User: The target is a bacterial PqqD family protein.

Target sequence: MVEATDPEKVQLCSRLRHRTVGDEGVLVHLQNGRVLVVNEVANYCVQALDRQPMTVAELADLVAREFAVEAAQARVDVTAFLEQMRAEQAIESVADANDVRS

Starting binder: SEEEEIEKLIRLIQKLKRRIQFLIEIYEEEKEEDEDEEELELVLKLIDKYVEFFKKMIERLKELLKEYYEEDEDENGGEDLELNIELVIINLLN

Modelled complex:
């Protein structure tokens, strides 16, 4: 079956700020005041998303290559990371961001 | 154990220090870029909150260290003990 829609890309919320501190990432959302600390793998994903919007598959590929883990495990880890980030309003779908109607 | 509790608290204090440093850097960067005044105030409130918690954890560490060192039974210990604890804390946080 052929899907008619493009794979969903996500991007960092524009009000998110982050830095690498040691082997971890520290993030703050400037509008809700939440501070997050994420592990090395999650921080790598944050850095990748800082460069450009990406799909789950693209992030999982980067993680599998960088950390030498199996593709299936990378997909699980990235999916969990994105769920956590979305719950904290730290990422958004590119489609949602472009569909601003006021 | 007491050593384990001390180690956990030290790690927490170091984490708080890093978060405070991060927030200060973010504040300075956002201030230079003329970012939203409400966002800057929020970051300042976060810094104040973390500094307050950091101070409380330092006091807790001093109390744990005092309990740990009281087993030495140093008769000169009241003032020497507190100086030793302060030196441990200073060395730790450098």
């Amino acid at each position: 079956m052929v899907e008619a829609t493009d794979p969903e890309k996500v991007q960092l919320c524009s009000r998110l700020r982050h830095r690498t501190v040691g082997d971890e990432g520290v993030l703050v959302h400037l509008q809700n005041g939440r501070v997050l600390v994420v592990n090395e793998v999650a921080n790598y994903c944050v850095q990748a998303l800082d460069r450009q919007p990406m799909t789950v598959a693209e992030l999982a590929d980067l993680v599998a290559r960088e950390f030498a883990v199996e593709a299936a495990q990378a997909r699980v880890d990235v999916t969990a990371f994105l769920e956590q980030m979305r719950a904290e309003q730290a990422i958004e779908s590119v489609a949602d961001a472009n569909d601003v109607r006021s | 154990s007491e050593e384990e509790e001390i180690e956990k608290l030290i790690r927490l204090i170091q984490k708080l220090k890093r978060r405070i440093q991060f927030l200060i850097e973010i504040y300075e960067e956002e201030k230079e870029e003329d970012e939203d005044e409400e966002e800057l105030e929020l970051v300042l409130k976060l810094i104040d909150k973390y500094v307050e918690f950091f101070k409380k954890m330092i006091e807790r560490l001093k109390e744990l260290l005092k309990e740990y060192y009281e087993e030495d039974e140093d008769e000169n210990g009241g003032e020497d003990l507190e100086l030793n604890i302060e030196l441990v804390i200073i060395n730790l946080l450098n």

Reply: Every structure and outcome here comes from computational prediction, not measurement.

User: In the starting binder, R19 packs against target V37, while E30 forms a salt bridge with target R17 and touches target L30. Does the R19V, E30D variant enhance binding?

Reply: No, predicted binding drops sharply. V19 rests on target V26. D30 keeps the salt bridge but no longer reaches target L30, and binder E29 loses its bridge to target R19. Shorter side chains may leave the interface underpacked, though neither mutation is tested alone.

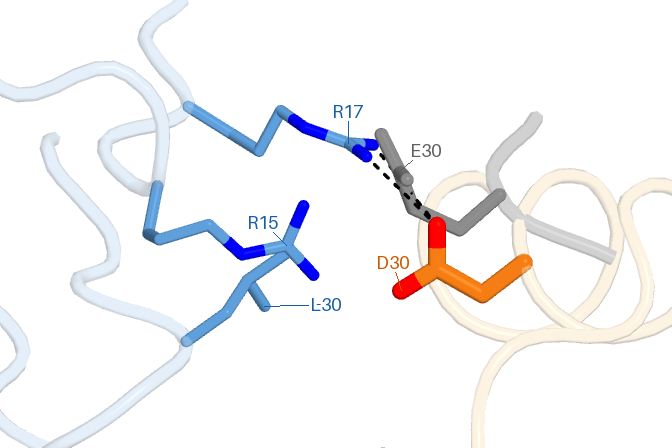
E30D near target R15, R17 and L30, with the old side chain gray, the new one orange and target residues blue. In every panel, a dashed line is a polar contact in that particular model; the text follows the consensus of the predictions, so the two can differ.

User: Binder R18 packs on target V21, E25 grazes target R19, and E29 pairs with that arginine. Is R18L, E25R, E29M deleterious to binding?

Reply: Yes, it is predicted to be severely deleterious. No reliable bound arrangement emerges, so new contacts are unknown. Removing acids and adding a positive charge beside target R19 is a plausible cause.

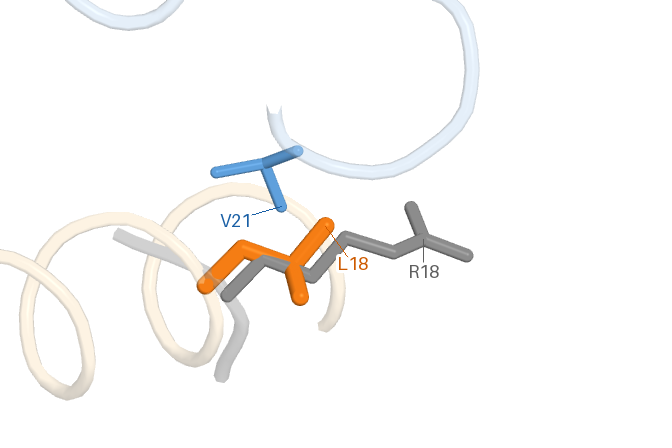
R18L and target V21.

User: Binder R19 lies against target V37, and L42 against target Q31 and G33. Could R19M, L42N weaken the interaction?

Reply: Unlikely; it is predicted to strengthen it, and this variant becomes the incumbent. M19 packs on target V26. N42 hydrogen-bonds to the backbone of target L30 and Q31 while still touching G33, and binder K15 gains a salt bridge to target E24. An amide may suit exposed loop backbone better than leucine, and methionine suits a greasy strand, but the credit is shared.

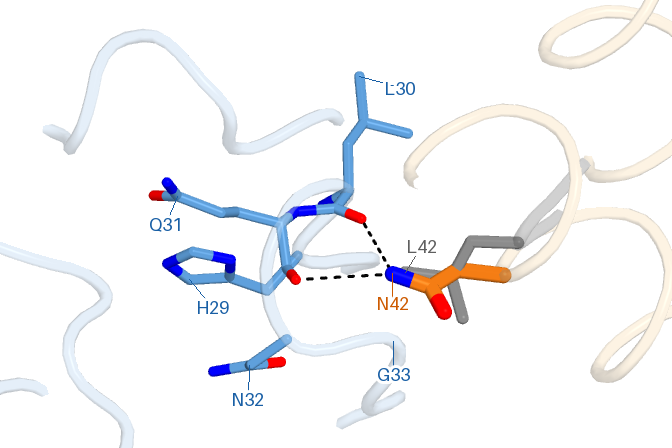
L42N beside target H29, L30, Q31, N32 and G33.

User: In that incumbent, R18 touches target V21, E30 bridges to target R15 and R17 and touches target L30, and E38 has no stable contact. Is R18E, E30L, E38K something I'd regret ordering, binding-wise?

Reply: No, predicted binding improves, so this is the new incumbent, with M19 and N42 retained. E18 still touches V21, binder L30 packs on target L30, and K38 hydrogen-bonds to the target Q31 backbone. Binder E29 picks up target R17, while D36 and E39 hydrogen-bond to Q31. The loop around Q31 seems better held, with other acids tending the arginines.

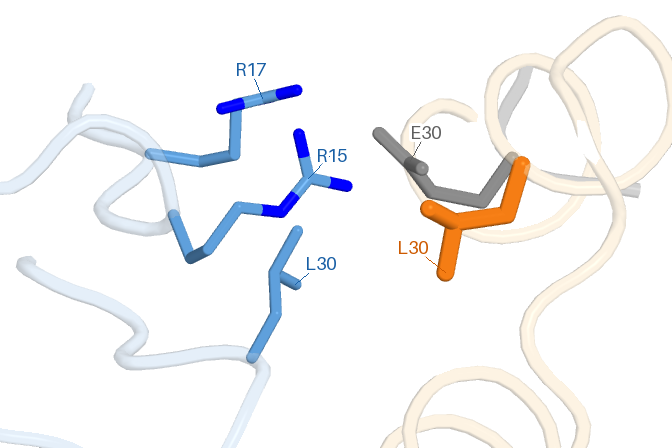
E30L with target R15, R17 and L30.

User: Binder I58, E79 and L92 make no lasting contact with the target. Can the I58V, E79G, L92V variant out-bind the incumbent?

Reply: No, it ties in the prediction, and the incumbent stays. The replacements are also off the interface, which probably explains the tie.

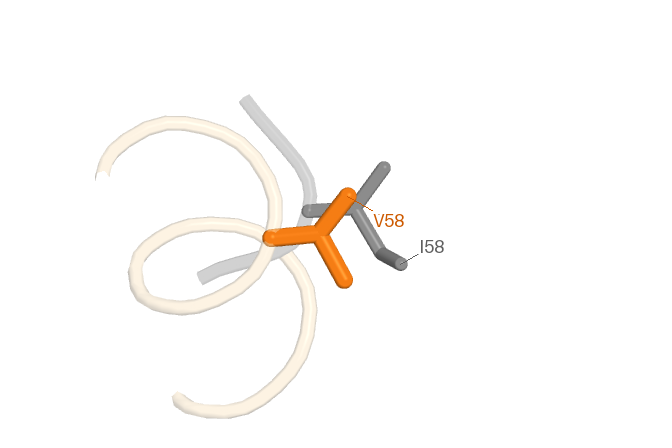
I58V, with no target residue close enough to draw.

User: Neither E28 nor E41 of the binder steadily touches the target. Does E28Y, E41Q enhance binding?

Reply: No, predicted binding is essentially unaltered. Neither new side chain engages the target. Binder K38 loses its hydrogen bond to the target Q31 backbone, which suggests that bond is dispensable.

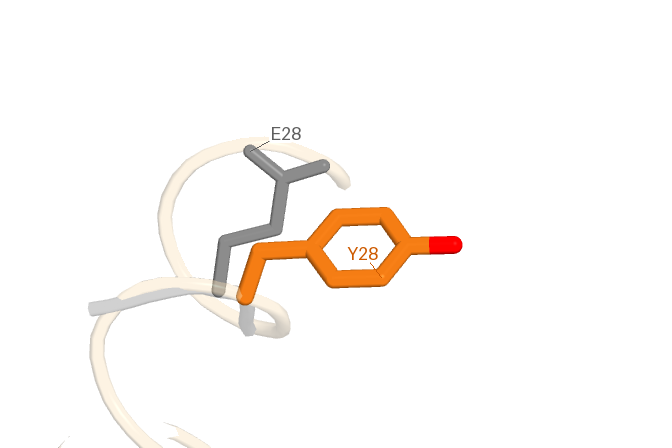
E28Y, with no target residue within drawing range.

User: Binder L30 packs on target L30, and N42 bonds to the backbone of target L30 and Q31 and touches G33. Is L30M, N42I deleterious?

Reply: Yes, heavily so in the prediction. M30 preserves the packing, but I42 merely rests against Q31, and binder D36, K38 and E39 all lose their hydrogen bonds to that residue. Isoleucine's side chain cannot hydrogen-bond, so losing N42 is the likelier cause, although it isn't isolated.

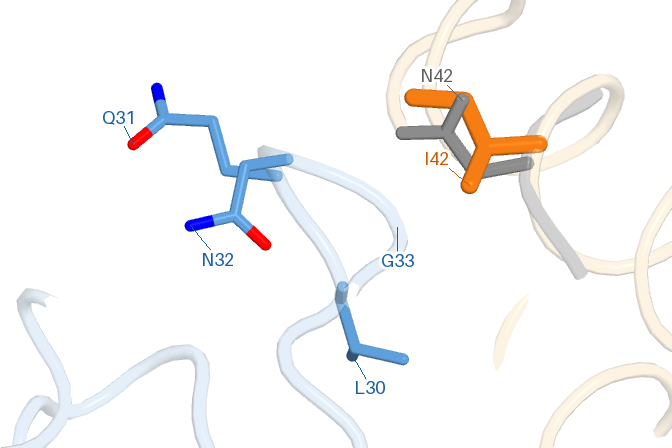
N42I beside target L30, Q31, N32 and G33.

User: Binder E25 pairs with target R19, and K38 bonds to the target Q31 backbone. E39 bridges to target R15, bonds to Q31 and packs on target L30 and Q31. Could E25I, K38Y, E39W weaken the interaction?

Reply: Yes, it likely weakens it greatly. The prediction finds no dependable placement for the binder. Stripping acids from the arginines and putting bulky rings beside the loop could both contribute.

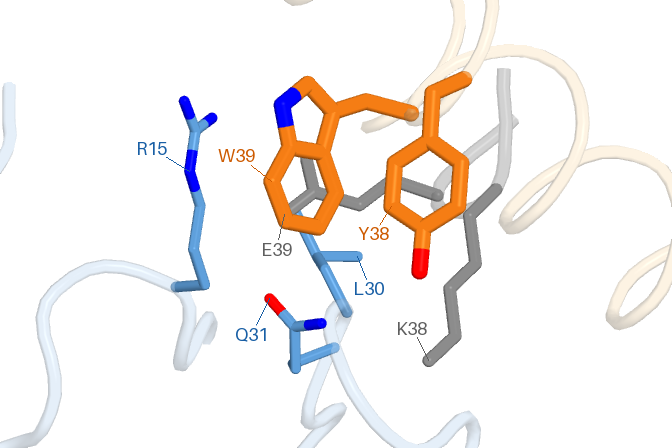
E39W and K38Y with target R15, L30 and Q31.

User: Binder E29 pairs with target R17, E33 with target R15 and R17, and E39 with R15 as well as the Q31 loop. Would I regret ordering E29R, E33D, E39R?

Reply: Probably; predicted binding gets much worse. R29 and D33 have no stable partners, and R39 puts a positive charge next to target R15. Several hydrogen bonds to the loop also vanish. Replacing attraction with repulsion on this basic patch is the likely problem.

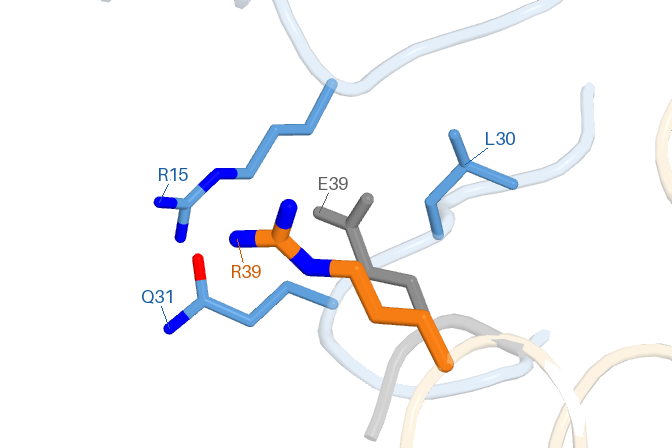
E39R near target R15, L30 and Q31.

User: Binder E25 bridges to target R19, E33 bridges to target R15 and R17, and D36 hydrogen-bonds to target Q31. Can E25L, E33D, D36V out-bind the incumbent?

Reply: No, it is predicted to fall short. L25 only brushes R19, V36 only brushes R15, and binder K38 and E39 lose their bonds to Q31. D33 keeps its charge yet has no steady partner, so glutamate's extra reach may matter there.

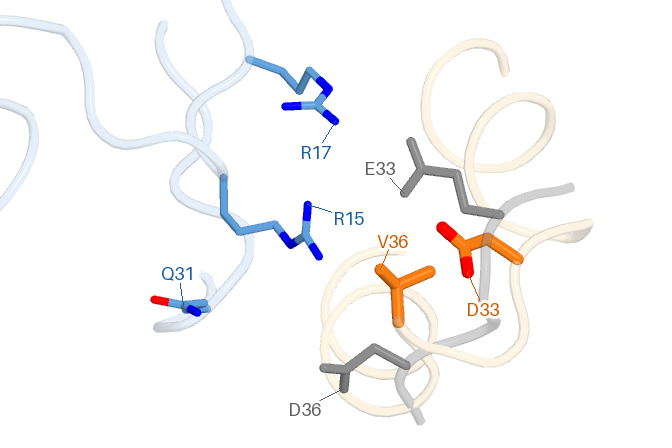
E33D and D36V with target R15, R17 and Q31.

User: Binder K38 bonds to the target Q31 backbone, and L46 packs on target G33 and V35. Does K38R, L46F enhance binding?

Reply: No, it reduces predicted binding. Yet R38 bonds to both the backbone and side chain of Q31, and F46 spreads over target V28, G33, R34 and V35. These richer contacts don't explain the decline.

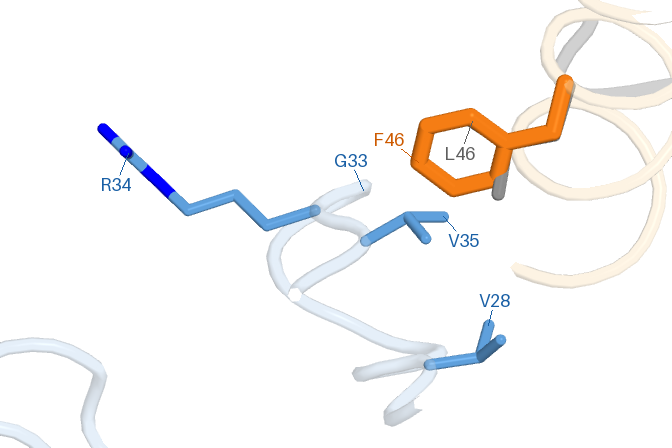
L46F against target V28, G33, R34 and V35.

User: Binder R11 and L61 have no regular partner on the target. Is R11K, L61F deleterious?

Reply: No, it is predicted to be neutral. K11 and F61 also stay clear of the target, presumably leaving the interface as it was.

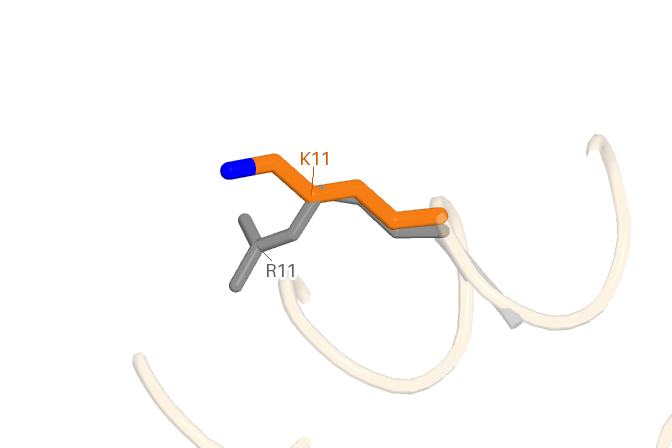
R11K, with no target residue near enough to show.

User: Binder L30 touches target L30, E39 engages target R15, L30 and Q31, and L46 covers target G33 and V35. Could L30Y, E39Y, L46S weaken the interaction?

Reply: Yes, it likely weakens it substantially. Y30 hydrogen-bonds to target R17 and still packs on target L30, but Y39 lies on Q31 and N32 with no salt bridge, and S46 hardly reaches V35. Binder L23 moves from target V28 to V35, suggesting a shifted fit. Lost charge pairing and hydrophobic cover probably outweigh the new contacts.

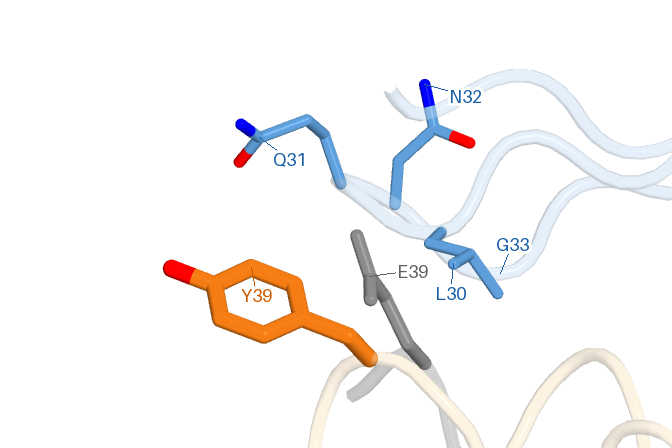
E39Y with target L30, Q31, N32 and G33, the old binder overlaid on the new pose.

User: Binder M19 packs on target V26, V43 grazes target L30, and Y50 packs on target V35. Is M19L, V43I, Y50M an order I'd regret?

Reply: Not really; predicted binding is about unchanged. I43 packs on target L30, while L19 only skims V26 and M50 loses steady contact. The gain may offset the losses, or these contacts may simply matter little.

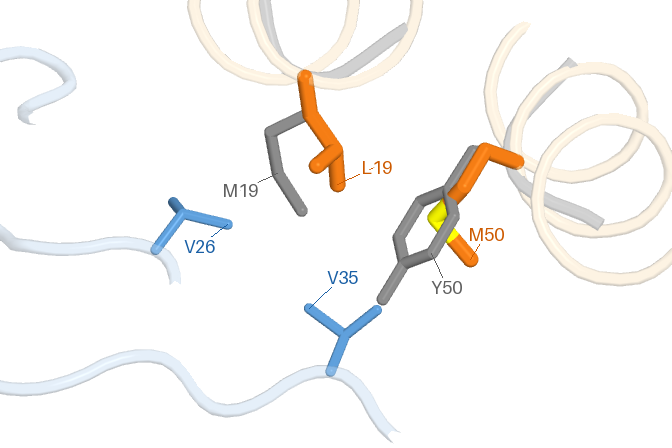
M19L and Y50M with target V26 and V35.

User: Binder E7 and L81 form no consistent target contacts. Can E7K, L81N out-bind the incumbent?

Reply: No, the prediction is a tie. Neither replacement engages the target, so even a charge reversal seems tolerated away from the interface.

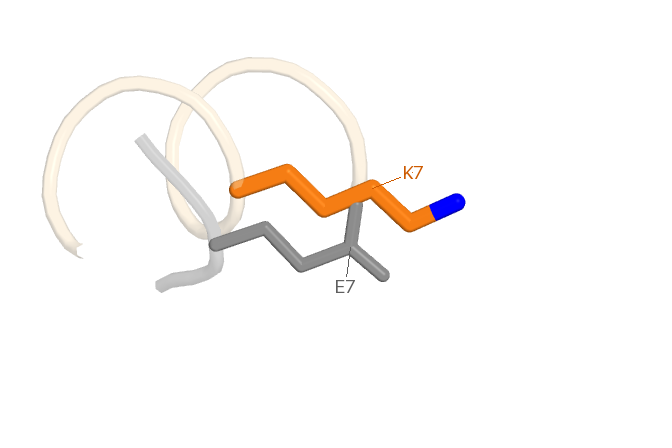
E7K, with no target residue close enough to appear.

User: Binder F22 lies across target R17, H18, R19, V26 and V28, and E33 pairs with target R15 and R17. Does F22S, E33Q enhance binding?

Reply: No, predicted binding goes down. S22 touches only R19, Q33 has no stable partner, and binder L23 leaves target V28. Serine cannot cover the strands as a ring does, and glutamine lacks the charge, so either mutation could be responsible.

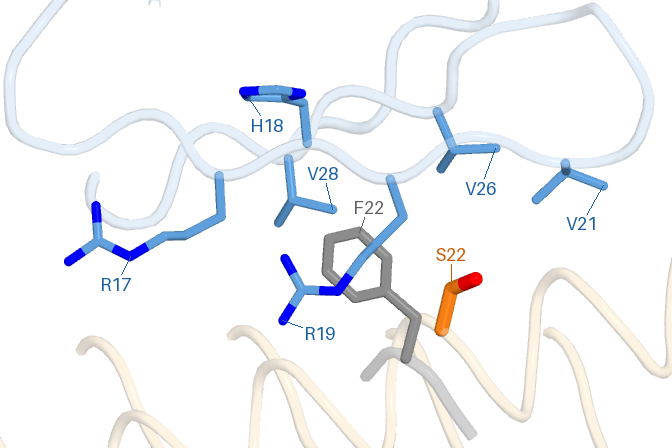
F22S with target R17, H18, R19, V21, V26 and V28.

User: Binder M19 sits on target V26, K38 bonds to the target Q31 backbone, and L46 sits on target G33 and V35. Is M19F, K38R, L46M deleterious?

Reply: No, it is neutral in the prediction. F19 covers target V26, V28 and V35, while binder F22 gives up V26 and V28, so packing seems mostly redistributed. R38 scarcely meets Q31, and M46 packs on V28, G33 and V35. Since R38 is tolerated here, the earlier decline may trace to the rigid F46, though F19 clouds the comparison.

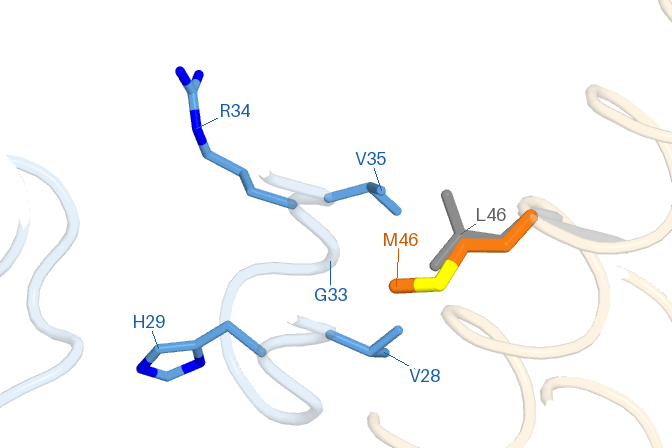
L46M against target V28, H29, G33, R34 and V35.

User: Binder I6 and M57 have no persistent contact with the target. Could I6A, M57A weaken the interaction?

Reply: Unlikely; it should stay similar. Neither alanine engages the target, and an added contact between binder M19 and target V35 brings no evident predicted benefit.

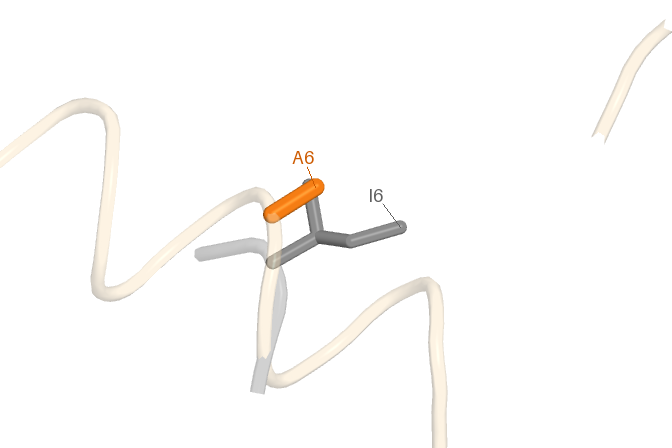
I6A, with no target residue in range.

User: Which design is best overall, and what does this target want?

Reply: The best predicted binder carries R19M and L42N together with R18E, E30L and E38K, and its interface is modelled with confidence.

Final sequence: SEEEEIEKLIRLIQKLKEMIQFLIEIYEELKEEDEDEKELENVLKLIDKYVEFFKKMIERLKELLKEYYEEDEDENGGEDLELNIELVIINLLN

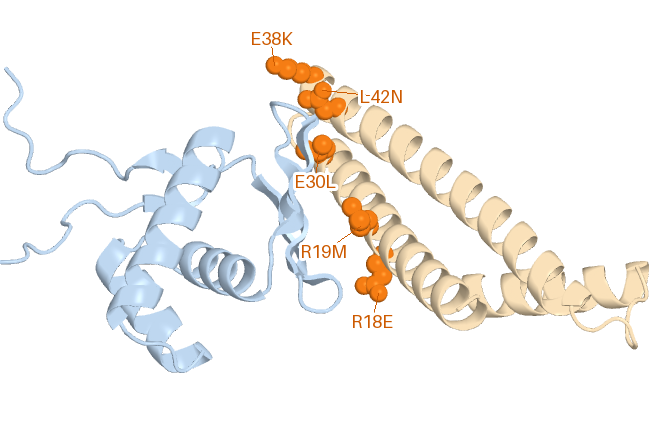
The final complex, with the target pale blue, the binder pale orange and side chains that differ from the start as orange spheres.

The predictions favor three features, mostly inferred from grouped mutations. The first is hydrophobic cover for the target's strands around V26, V28 and V35: a large ring at binder 22, supported by L23 and I26, a sizeable nonpolar residue at 19, and leucine or methionine at 46. The second is glutamate at binder 25, 29, 33 and 39, facing target R15, R17 and R19. The third is a polar grip on the target's L30 to G33 loop through binder N42, D36 and E39, with binder L30 packing alongside.

They disfavor removing or reversing those acids, shortening E33, making 42 hydrophobic again, shrinking 22 or 46 to serine, and probably putting phenylalanine at 46. Mutations away from the interface leave predicted binding about the same, and extra contacts alone are no promise of improvement.